Target sequence, T cell receptor alpha variable 9-2 (Boreoeutheria): MNYSPGLVSLILLLLGRTRGDSVTQMEGPVTLSEEAFLTINCTYTATGYPSLFWYVQYPGEGLQLLLKATKADDKGSNKGFEATYRKETTSFHLEKGSVQVSDSAVYFCALS

Starting binder, a 112-residue nanobody (VHH): EVQLVESGGGLVQAGGSLRLSCVASGIDVEDNVLAWYRQPPGNERDWVATILDTLLNYADSVKGRFTVSRDNAKNTLYLQMNSLEPEDTATYYCWDLENKIWGQGTLVTVSS

Structure prediction before any mutation:
């Protein structure tokens, strides 16, 4: 039996959804071994209390909502991914404890 | 009620161009994640392009040939299709990712 860890490739992009508001996320391709821990940083600048979103786009597919949080201290979770709405650091970092080859995709952080 | 209405489809020779329109009501095109999909005869809907704020993202098969834009004053999303090929023949749909609403579609036929 031949066991080799697969590689997970991620492309990370910055998104903003309202005038004057912005999101800064880690950019560029990232390659990880299968089962590695993943953190994708996202910070934002906004007035008021935006909702925060992570979207994912798998190869050849359209954009899908991965998870969201609508108020401070909320945690979104889906498919083993989590992100917590942190107003004190204006962040919504995406984490997954053990990535799989099927997680290879483009990930987008956004606010509204 | 959210509604999306596509128009601009028709018969065009290979190498030609068409511009499709998607007029929205019940949402603002500038504030929503919108996409173009197409359904070739006898096949599933395939993703074509997505607009999220200033991010424009395209399927590999249409990059360099298709362009998404919007006119916020007319609440309209556009798909400019250049260098059309017979493989582009499909019914084209506008999609609102967040509300999960499709338009009725507009047929594009590209003859060789």
């Amino acid at each position: 039996m031949n066991y080799s860890p697969g590689l997970v490739s991620l492309i990370l992009l910055l998104l903003g959804r309202t005038r004057g508001d912005s999101v800064t996320q880690m950019e560029g391709p990232v390659t990880l071994s299968e089962e590695a821990f993943l953190t994708i940083n996202c910070t934002y600048t906004a007035t008021g209390y935006p909702s925060l979103f992570w979207y994912v786009q798998y190869p050849g597919e359209g954009l899908q909502l991965l998870l969201k949080a609508t108020k401070a201290d909320d945690k979104g979770s889906n498919k083993g991914f989590e992100a917590t709405y942190r107003k004190e650091t204006t962040s919504f970092h995406l984490e997954k404890g053990s990535v799989q080859v099927s997680d290879s995709a483009v990930y987008f952080c956004a606010l509204s | 009620e959210v509604q999306l209405v596509e128009s601009g489809g028709g018969l065009v020779q290979a190498g030609g161009s068409l511009r499709l329109s998607c007029v929205a009501s019940g949402i603002d095109v500038e504030d929503n994640v919108l996409a173009w999909y197409r359904q070739p005869p006898g096949n599933e809907r395939d993703w074509v392009a997505t607009i999220l704020d200033t991010l424009l993202n395209y399927a590999d098969s249409v990059k360099g040939r298709f362009t998404v834009s919007r006119d916020n004053a007319k609440n309209t999303l556009y798909l400019q299709m250049n260098s059309l090929e017979p493989e582009d023949t499909a019914t084209y749909y506008c999609w609102d990712l967040e509300n999960k609403i499709w338009g009725q579609g507009t047929l594009v036929t590209v003859s060789s």

The site combined strand and loop residues of the target. The strands supplied Leu13, Phe53, Tyr55, Gln57, Gln64, Leu65, Lys68, Phe108 and Ala110 to Ser112, while the loops supplied Leu15 to Arg17, Arg19 and Gly60 to Leu63. The starting nanobody could not be placed on the target with confidence.

All structures here were computed, and every effect on binding was a judgement from the modelled interface, never a measurement. Numbering runs sequentially along each chain and follows no antibody scheme. Substitutions always refer to the binder, and each round was made from, and compared with, the best design up to that point, called the incumbent.

## Round 1

D31E/L52S/L97F was predicted to be damaging. It lengthened an acid in CDR1, replaced a CDR2 leucine with a small polar serine, and put an aromatic ring into CDR3. Neither the starting design nor the variant had a reliable pose, so contacts could not explain the decline, and no one substitution could be blamed.

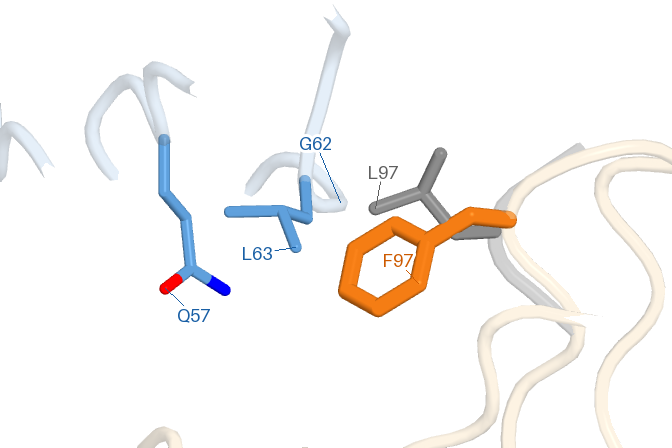
L97F near target Gln57, Gly62 and Leu63, with the old binder laid onto the new pose, the old side chain in gray, the new one in orange and target residues in blue. In every panel, a dashed line is a polar contact in that particular model; some don't hold up in repeat predictions, and the text doesn't count them.

## Round 2

D31E/L55I/L97I was predicted to be tolerated. Alongside the longer CDR1 acid, leucines in CDR2 and CDR3 became isoleucines, which keep the size and hydrophobicity but branch closer to the backbone. The placement remained uncertain, leaving no dependable contacts to compare, and the starting design stayed the incumbent.

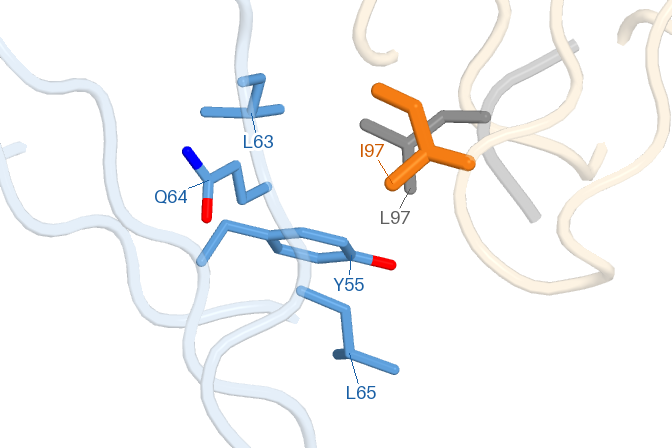
L97I beside target Tyr55, Leu63, Gln64 and Leu65.

## Round 3

For V33F, the prediction was a damaging effect. A compact valine in CDR1 gave way to a much larger, rigid ring. The extra bulk may have been hard to accommodate, but with no trustworthy pose before or after, that was only a guess.

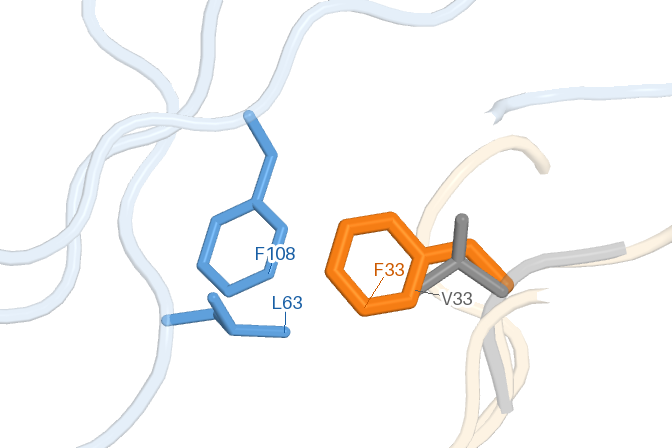
V33F near target Leu63 and Phe108, with the old binder superimposed on the new pose.

## Round 4

D53E, in CDR2, was also predicted to be damaging. Glutamate kept the negative charge and carried it one methylene farther from the backbone. The complex was still poorly defined, so the cost could not be traced to any contact.

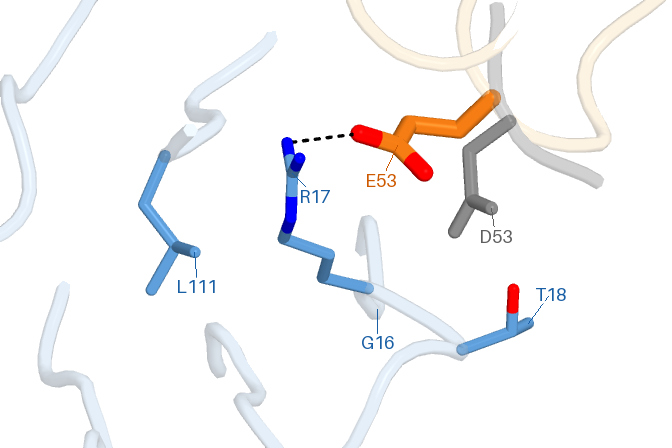
D53E beside target Gly16, Arg17, Thr18 and Leu111.

## Round 5

T50Y/L52Y/L55F came out as damaging in the prediction. It loaded CDR2 with aromatic side chains, which offer broad packing surfaces but need room. The added surface produced no convincing pose, and the effects of the individual rings could not be separated.

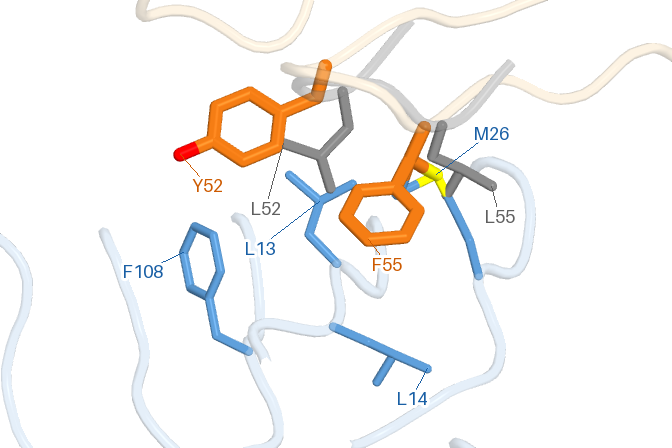
L52Y and L55F near target Leu13, Leu14, Met26 and Phe108, with the old binder overlaid on the new pose.

## Round 6

L97I on its own was predicted to be advantageous, and this design became the incumbent. Where Leu97 had belonged to a binder with no settled placement, Ile97 in CDR3 packed against target Leu63 and Gln64. Because the two side chains are isomers, the gain presumably came from shape, with the β-branched one better suited to this surface or to the loop's conformation. The same substitution had brought no net gain in round 2, which suggested that its companions there had offset it.

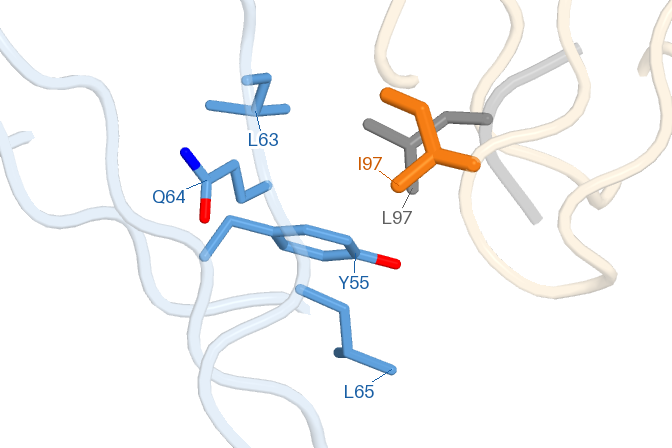
L97I with target Tyr55, Leu63, Gln64 and Leu65.

## Round 7

D31E, now tested alone, was predicted to be tolerated. Asp31 in CDR1 had only grazed target Ser112, whereas Glu31 made a backbone hydrogen bond to target Arg17. Such a bond does not depend on the longer side chain, and it brought no evident benefit, so Asp31 stayed. This result pointed to L55I as the likelier drag in round 2, though that substitution was never isolated.

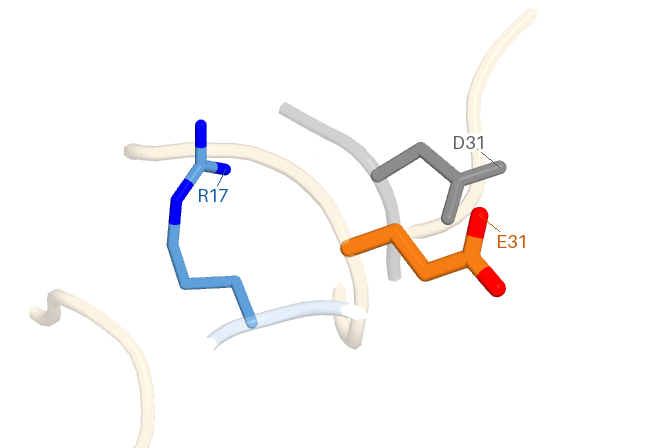
D31E next to target Arg17.

## Round 8

The prediction for D53F was that it would be tolerated. Binder Asp53 had rested against target Arg17, and the phenylalanine lay against target Ala110 instead. This CDR2 position evidently had room for a ring and could do without its charge, but trading one packing partner for another left the incumbent in place.

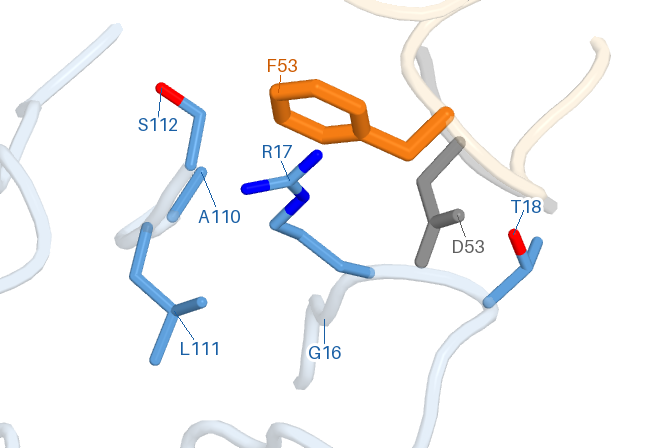
D53F among target Gly16, Arg17, Ala110, Leu111 and Ser112.

## Round 9

N32T/L55F/N57D was predicted to be damaging. In the incumbent, CDR1 Asn32 had no persistent contact, while in CDR2 Leu55 packed against target Phe108 and Asn57 hydrogen-bonded to target Gln57. The variant could no longer be placed reliably. L55F had now appeared in two unfavorable combinations, but always with other substitutions, so the case against it was circumstantial.

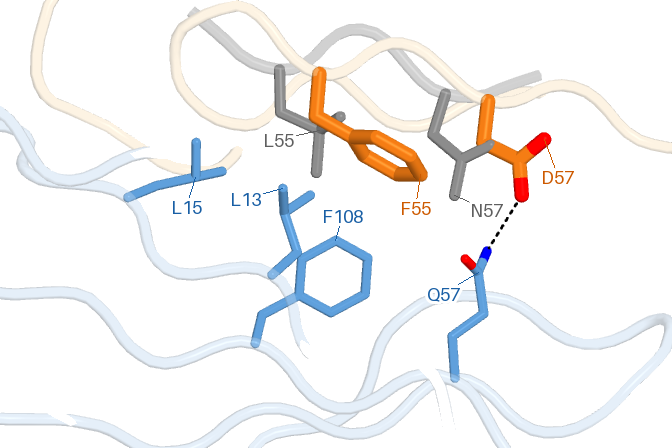
L55F and N57D near target Leu13, Leu15, Gln57 and Phe108.

## Round 10

D53Y was predicted to be advantageous and was carried forward. In place of the aspartate's contact with target Arg17, binder Tyr53 packed against target Ala110 and formed a hydrogen bond to the backbone of target Leu111. Round 8 made a useful comparison, since phenylalanine had also reached Ala110 without improving the design. The hydroxyl was therefore the likely source of the gain, fastening the side chain to the target's main chain.

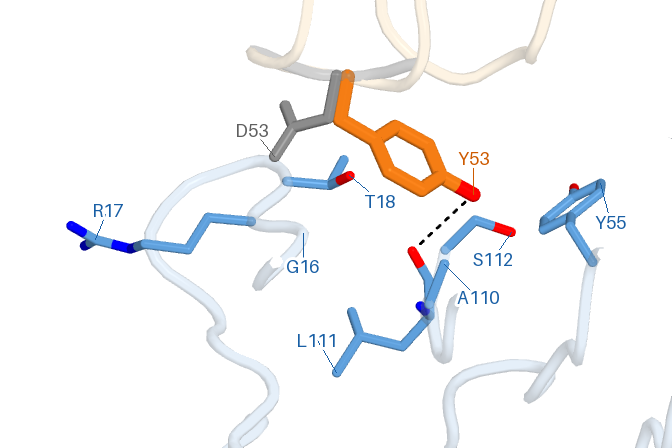
D53Y with target Arg17, Ala110, Leu111 and Ser112.

## Round 11

V33A/E98D was predicted to be strongly advantageous, and both substitutions entered the incumbent. In CDR1, Ala33 kept the packing against target Tyr55 that valine had provided. In CDR3, Glu98 had packed against target Phe53 and formed a salt bridge with target Lys68; the shorter Asp98 gave these up and hydrogen-bonded to target Tyr55. Elsewhere, binder Leu52 lost touch with target Leu63 and Phe108, and binder Tyr53 with target Ala110.

A large gain thus came with the loss of several contacts, including a salt bridge. One reading was that the smaller side chains let the binder settle more comfortably around target Tyr55, which would also fit the poor result of V33F. The credit could not be divided between the two substitutions.

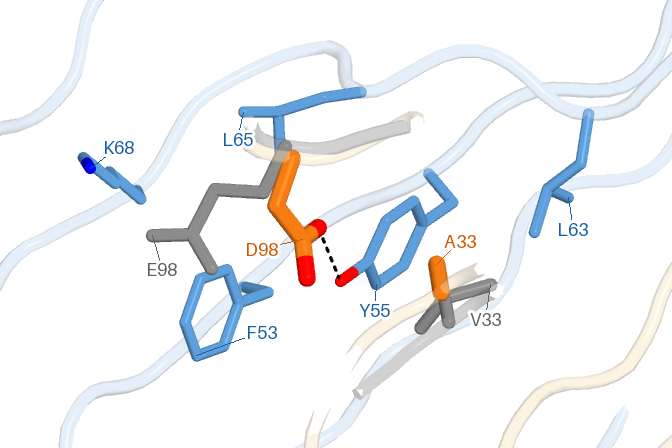
E98D and V33A with target Phe53, Tyr55, Leu63, Leu65 and Lys68.

## Round 12

N57D was predicted to be tolerated. Both asparagine and aspartate at this CDR2 position hydrogen-bonded to target Gln57, whose amide can donate to either a neutral carbonyl or a carboxylate. The added charge appeared to make little difference, and the incumbent kept Asn57. This also made N57D a less likely culprit for round 9, although the background had changed since then.

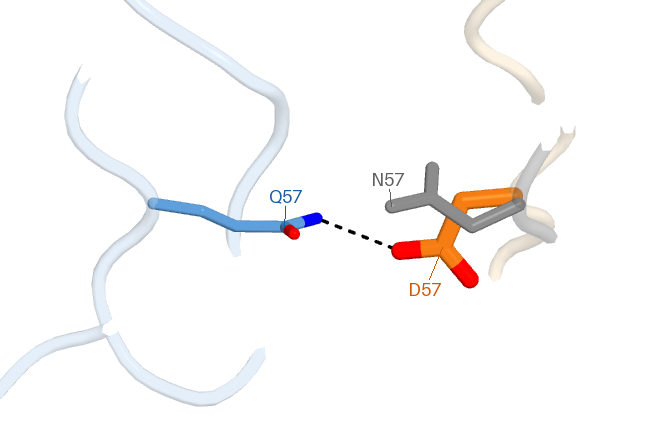
N57D beside target Gln57.

## Round 13

D28T, in CDR1, was likewise tolerated according to the prediction. Neither aspartate nor threonine made lasting contact with the target, so removing the charge had little to act on. Binder Ile97 lost its packing against target Leu65 without a noticeable overall cost. The substitution was not retained.

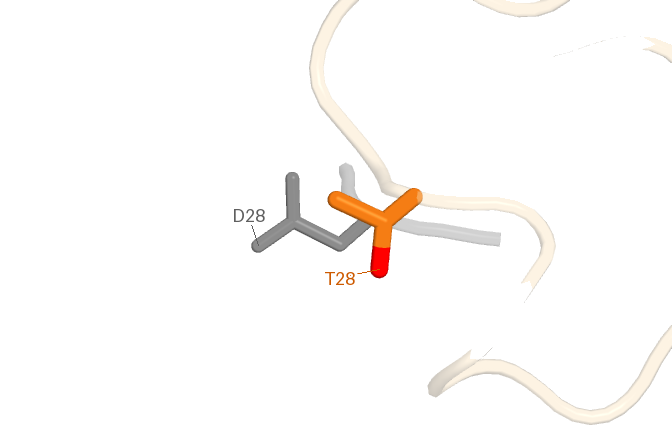
D28T, with no target residue close enough to be drawn.

## Round 14

L52I was predicted to be damaging. Leu52 in CDR2 packed against target Leu15 and Tyr55, and isoleucine kept both partners while adding target Leu63. The contacts alone therefore did not account for the decline. Branching next to the backbone may have strained the loop or fitted less well. The exchange that had helped at position 97 did not transfer here, and Leu52 stayed.

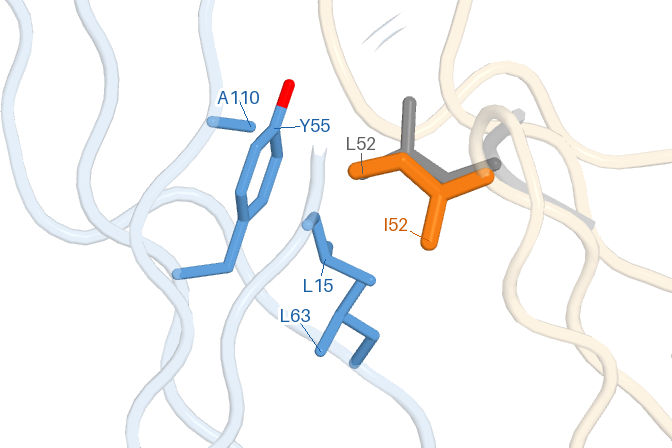
L52I among target Leu15, Tyr55, Leu63 and Ala110.

## Round 15

N32E/L55Y/N57D was predicted to be tolerated. Position 32 in CDR1 had no steady partner as either asparagine or glutamate, and Asp57 preserved the hydrogen bond to target Gln57. Binder Leu55 had packed against target Leu15 and Phe108; tyrosine kept Phe108, lost Leu15 and added its own hydrogen bond to Gln57. The polar gain may have been balanced by the lost packing, and the incumbent was unchanged.

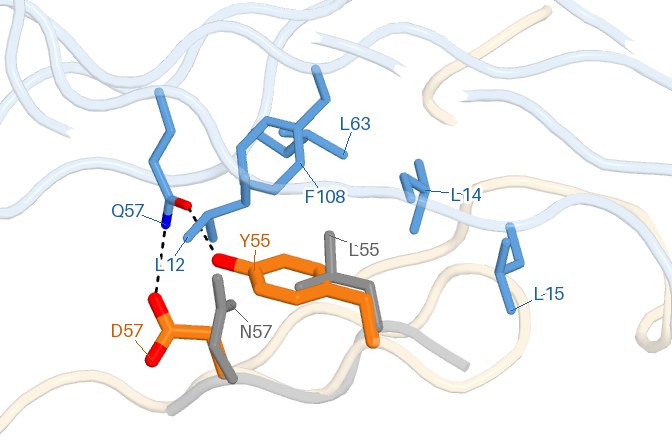
L55Y and N57D with target Leu15, Gln57, Leu63 and Phe108.

## Round 16

L55Y/N57D/K100N was predicted to be advantageous, and all three substitutions were carried forward. This time binder Tyr55 kept the leucine's contacts with target Leu15 and Phe108, extended to target Leu13, and hydrogen-bonded to target Gln57, as did Asp57. Tyrosine seemed well matched to a hydrophobic patch bordered by an amide. Framework Trp47 also gained packing against target Gly60, and binder Leu52 regained target Leu63.

Position 100 in CDR3 had no stable target contact as lysine or asparagine. Yet this variant differed from that of round 15 only in having Asn32 and Asn100 in place of Glu32 and Lys100. Residues outside the interface thus appeared to matter indirectly, perhaps through charge or loop conformation, and the gain could not be assigned to L55Y alone.

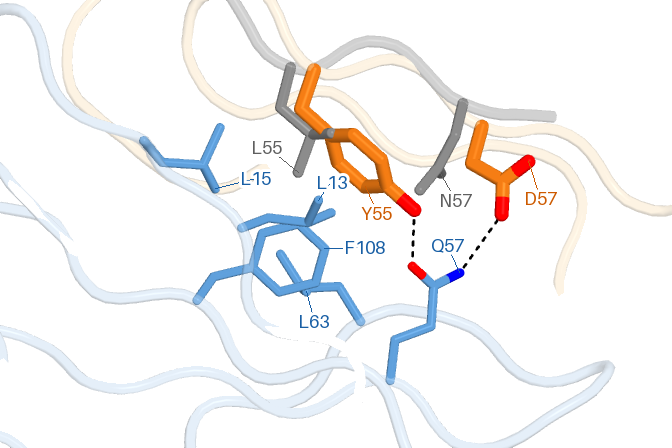
L55Y and N57D with target Leu13, Leu15, Gln57, Leu63 and Phe108.

## Round 17

For Y53S, the predicted verdict was tolerated. Binder Tyr53 had been lying against target Arg17 and hydrogen-bonding to the backbone of target Leu111. Serine gave up those contacts and bonded to the backbone of target Gly16. Together with rounds 8 and 10, this suggested that a hydroxyl able to reach the target's main chain mattered more at this CDR2 position than the ring did. The incumbent kept tyrosine.

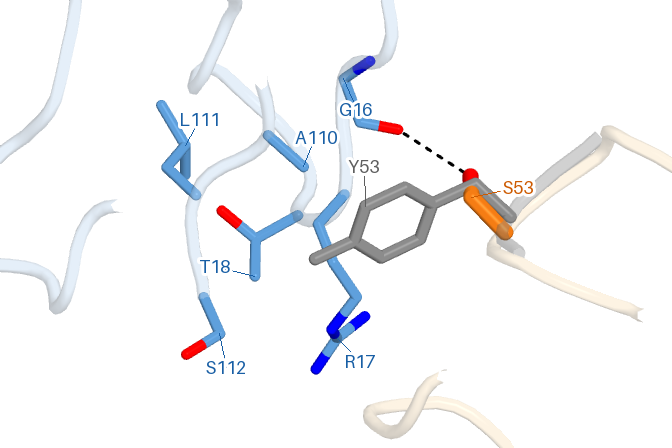
Y53S among target Gly16, Arg17, Ala110 and Leu111.

## Round 18

Y55L/I97L/D98E, which restored three starting residues, was predicted to be severely damaging. In CDR2, Leu55 held on to target Phe108 but lost Leu13, Leu15 and the hydrogen bond to Gln57. In CDR3, Ile97 had spanned target Tyr55, Leu63, Gln64 and Leu65, whereas leucine reached only Leu63. Glu98 still packed against target Phe53 and hydrogen-bonded to target Tyr55, but no longer packed against the latter. Binder Trp47 also lost target Gly60.

The interface had thinned in several places at once, a plausible cause of the large decline. The result supported the three incumbent residues as a group without ranking them.

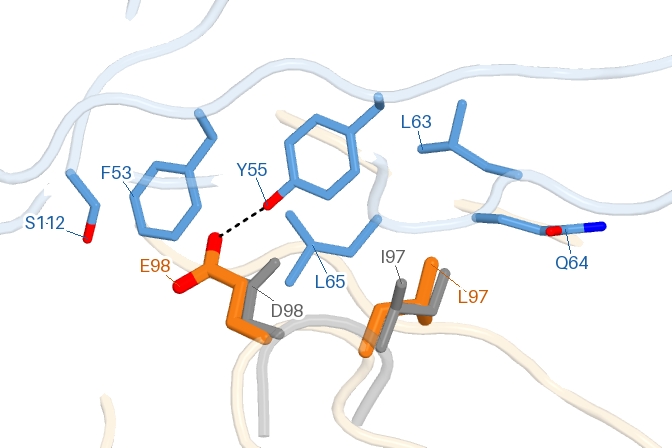
D98E and I97L with target Phe53, Tyr55, Leu63, Gln64 and Leu65.

## The final design and the target's preferences

The best design overall came from round 16 and carried V33A/D53Y/L55Y/N57D/L97I/E98D/K100N. It was predicted to bind far better than the starting nanobody, and its modelled interface was confident.

Final sequence: EVQLVESGGGLVQAGGSLRLSCVASGIDVEDNALAWYRQPPGNERDWVATILYTYLDYADSVKGRFTVSRDNAKNTLYLQMNSLEPEDTATYYCWDIDNNIWGQGTLVTVSS

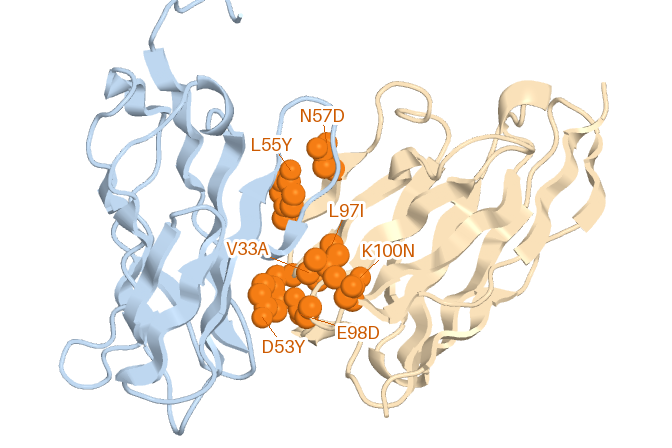
The whole final complex, with the target in pale blue, the binder in pale orange and the side chains that differ from the start as orange spheres.

The predictions favored close packing around target Tyr55 and Leu63. Binder position 97 was best as isoleucine, lying across both and along target Gln64 and Leu65, while position 52 was best left as leucine, touching both and target Leu15. A small Ala33 and a short, acidic Asp98 were favored as a pair, each packing against target Tyr55, with Asp98 also hydrogen-bonding to it and contacting target Phe53. Binder Thr50 against target Leu63, and framework Trp47 against the target's Gly60 to Gly62 loop, completed this region, though neither was tested alone.

Around that center, the predictions favored side chains that could hydrogen-bond. Tyrosine at binder position 55, in the company of Asp57 and Asn100, covered target Leu13, Leu15 and Phe108 while bonding to target Gln57. Position 57 could engage the same glutamine as either asparagine or aspartate. Position 53 did best with a hydroxyl that reached the target backbone, from tyrosine or serine. Positions 28 and 31 accepted the modest changes tried.

The predictions argued against isoleucine at 52 and, in the uncertainly placed starting design, against phenylalanine at 33, glutamate at 53 and several CDR2 aromatics introduced at once. They most strongly disfavored returning positions 55, 97 and 98 together to their starting residues. They also gave no reason to preserve the salt bridge to target Lys68: on this surface, side-chain shape and well-placed hydrogen bonds appeared to count for more.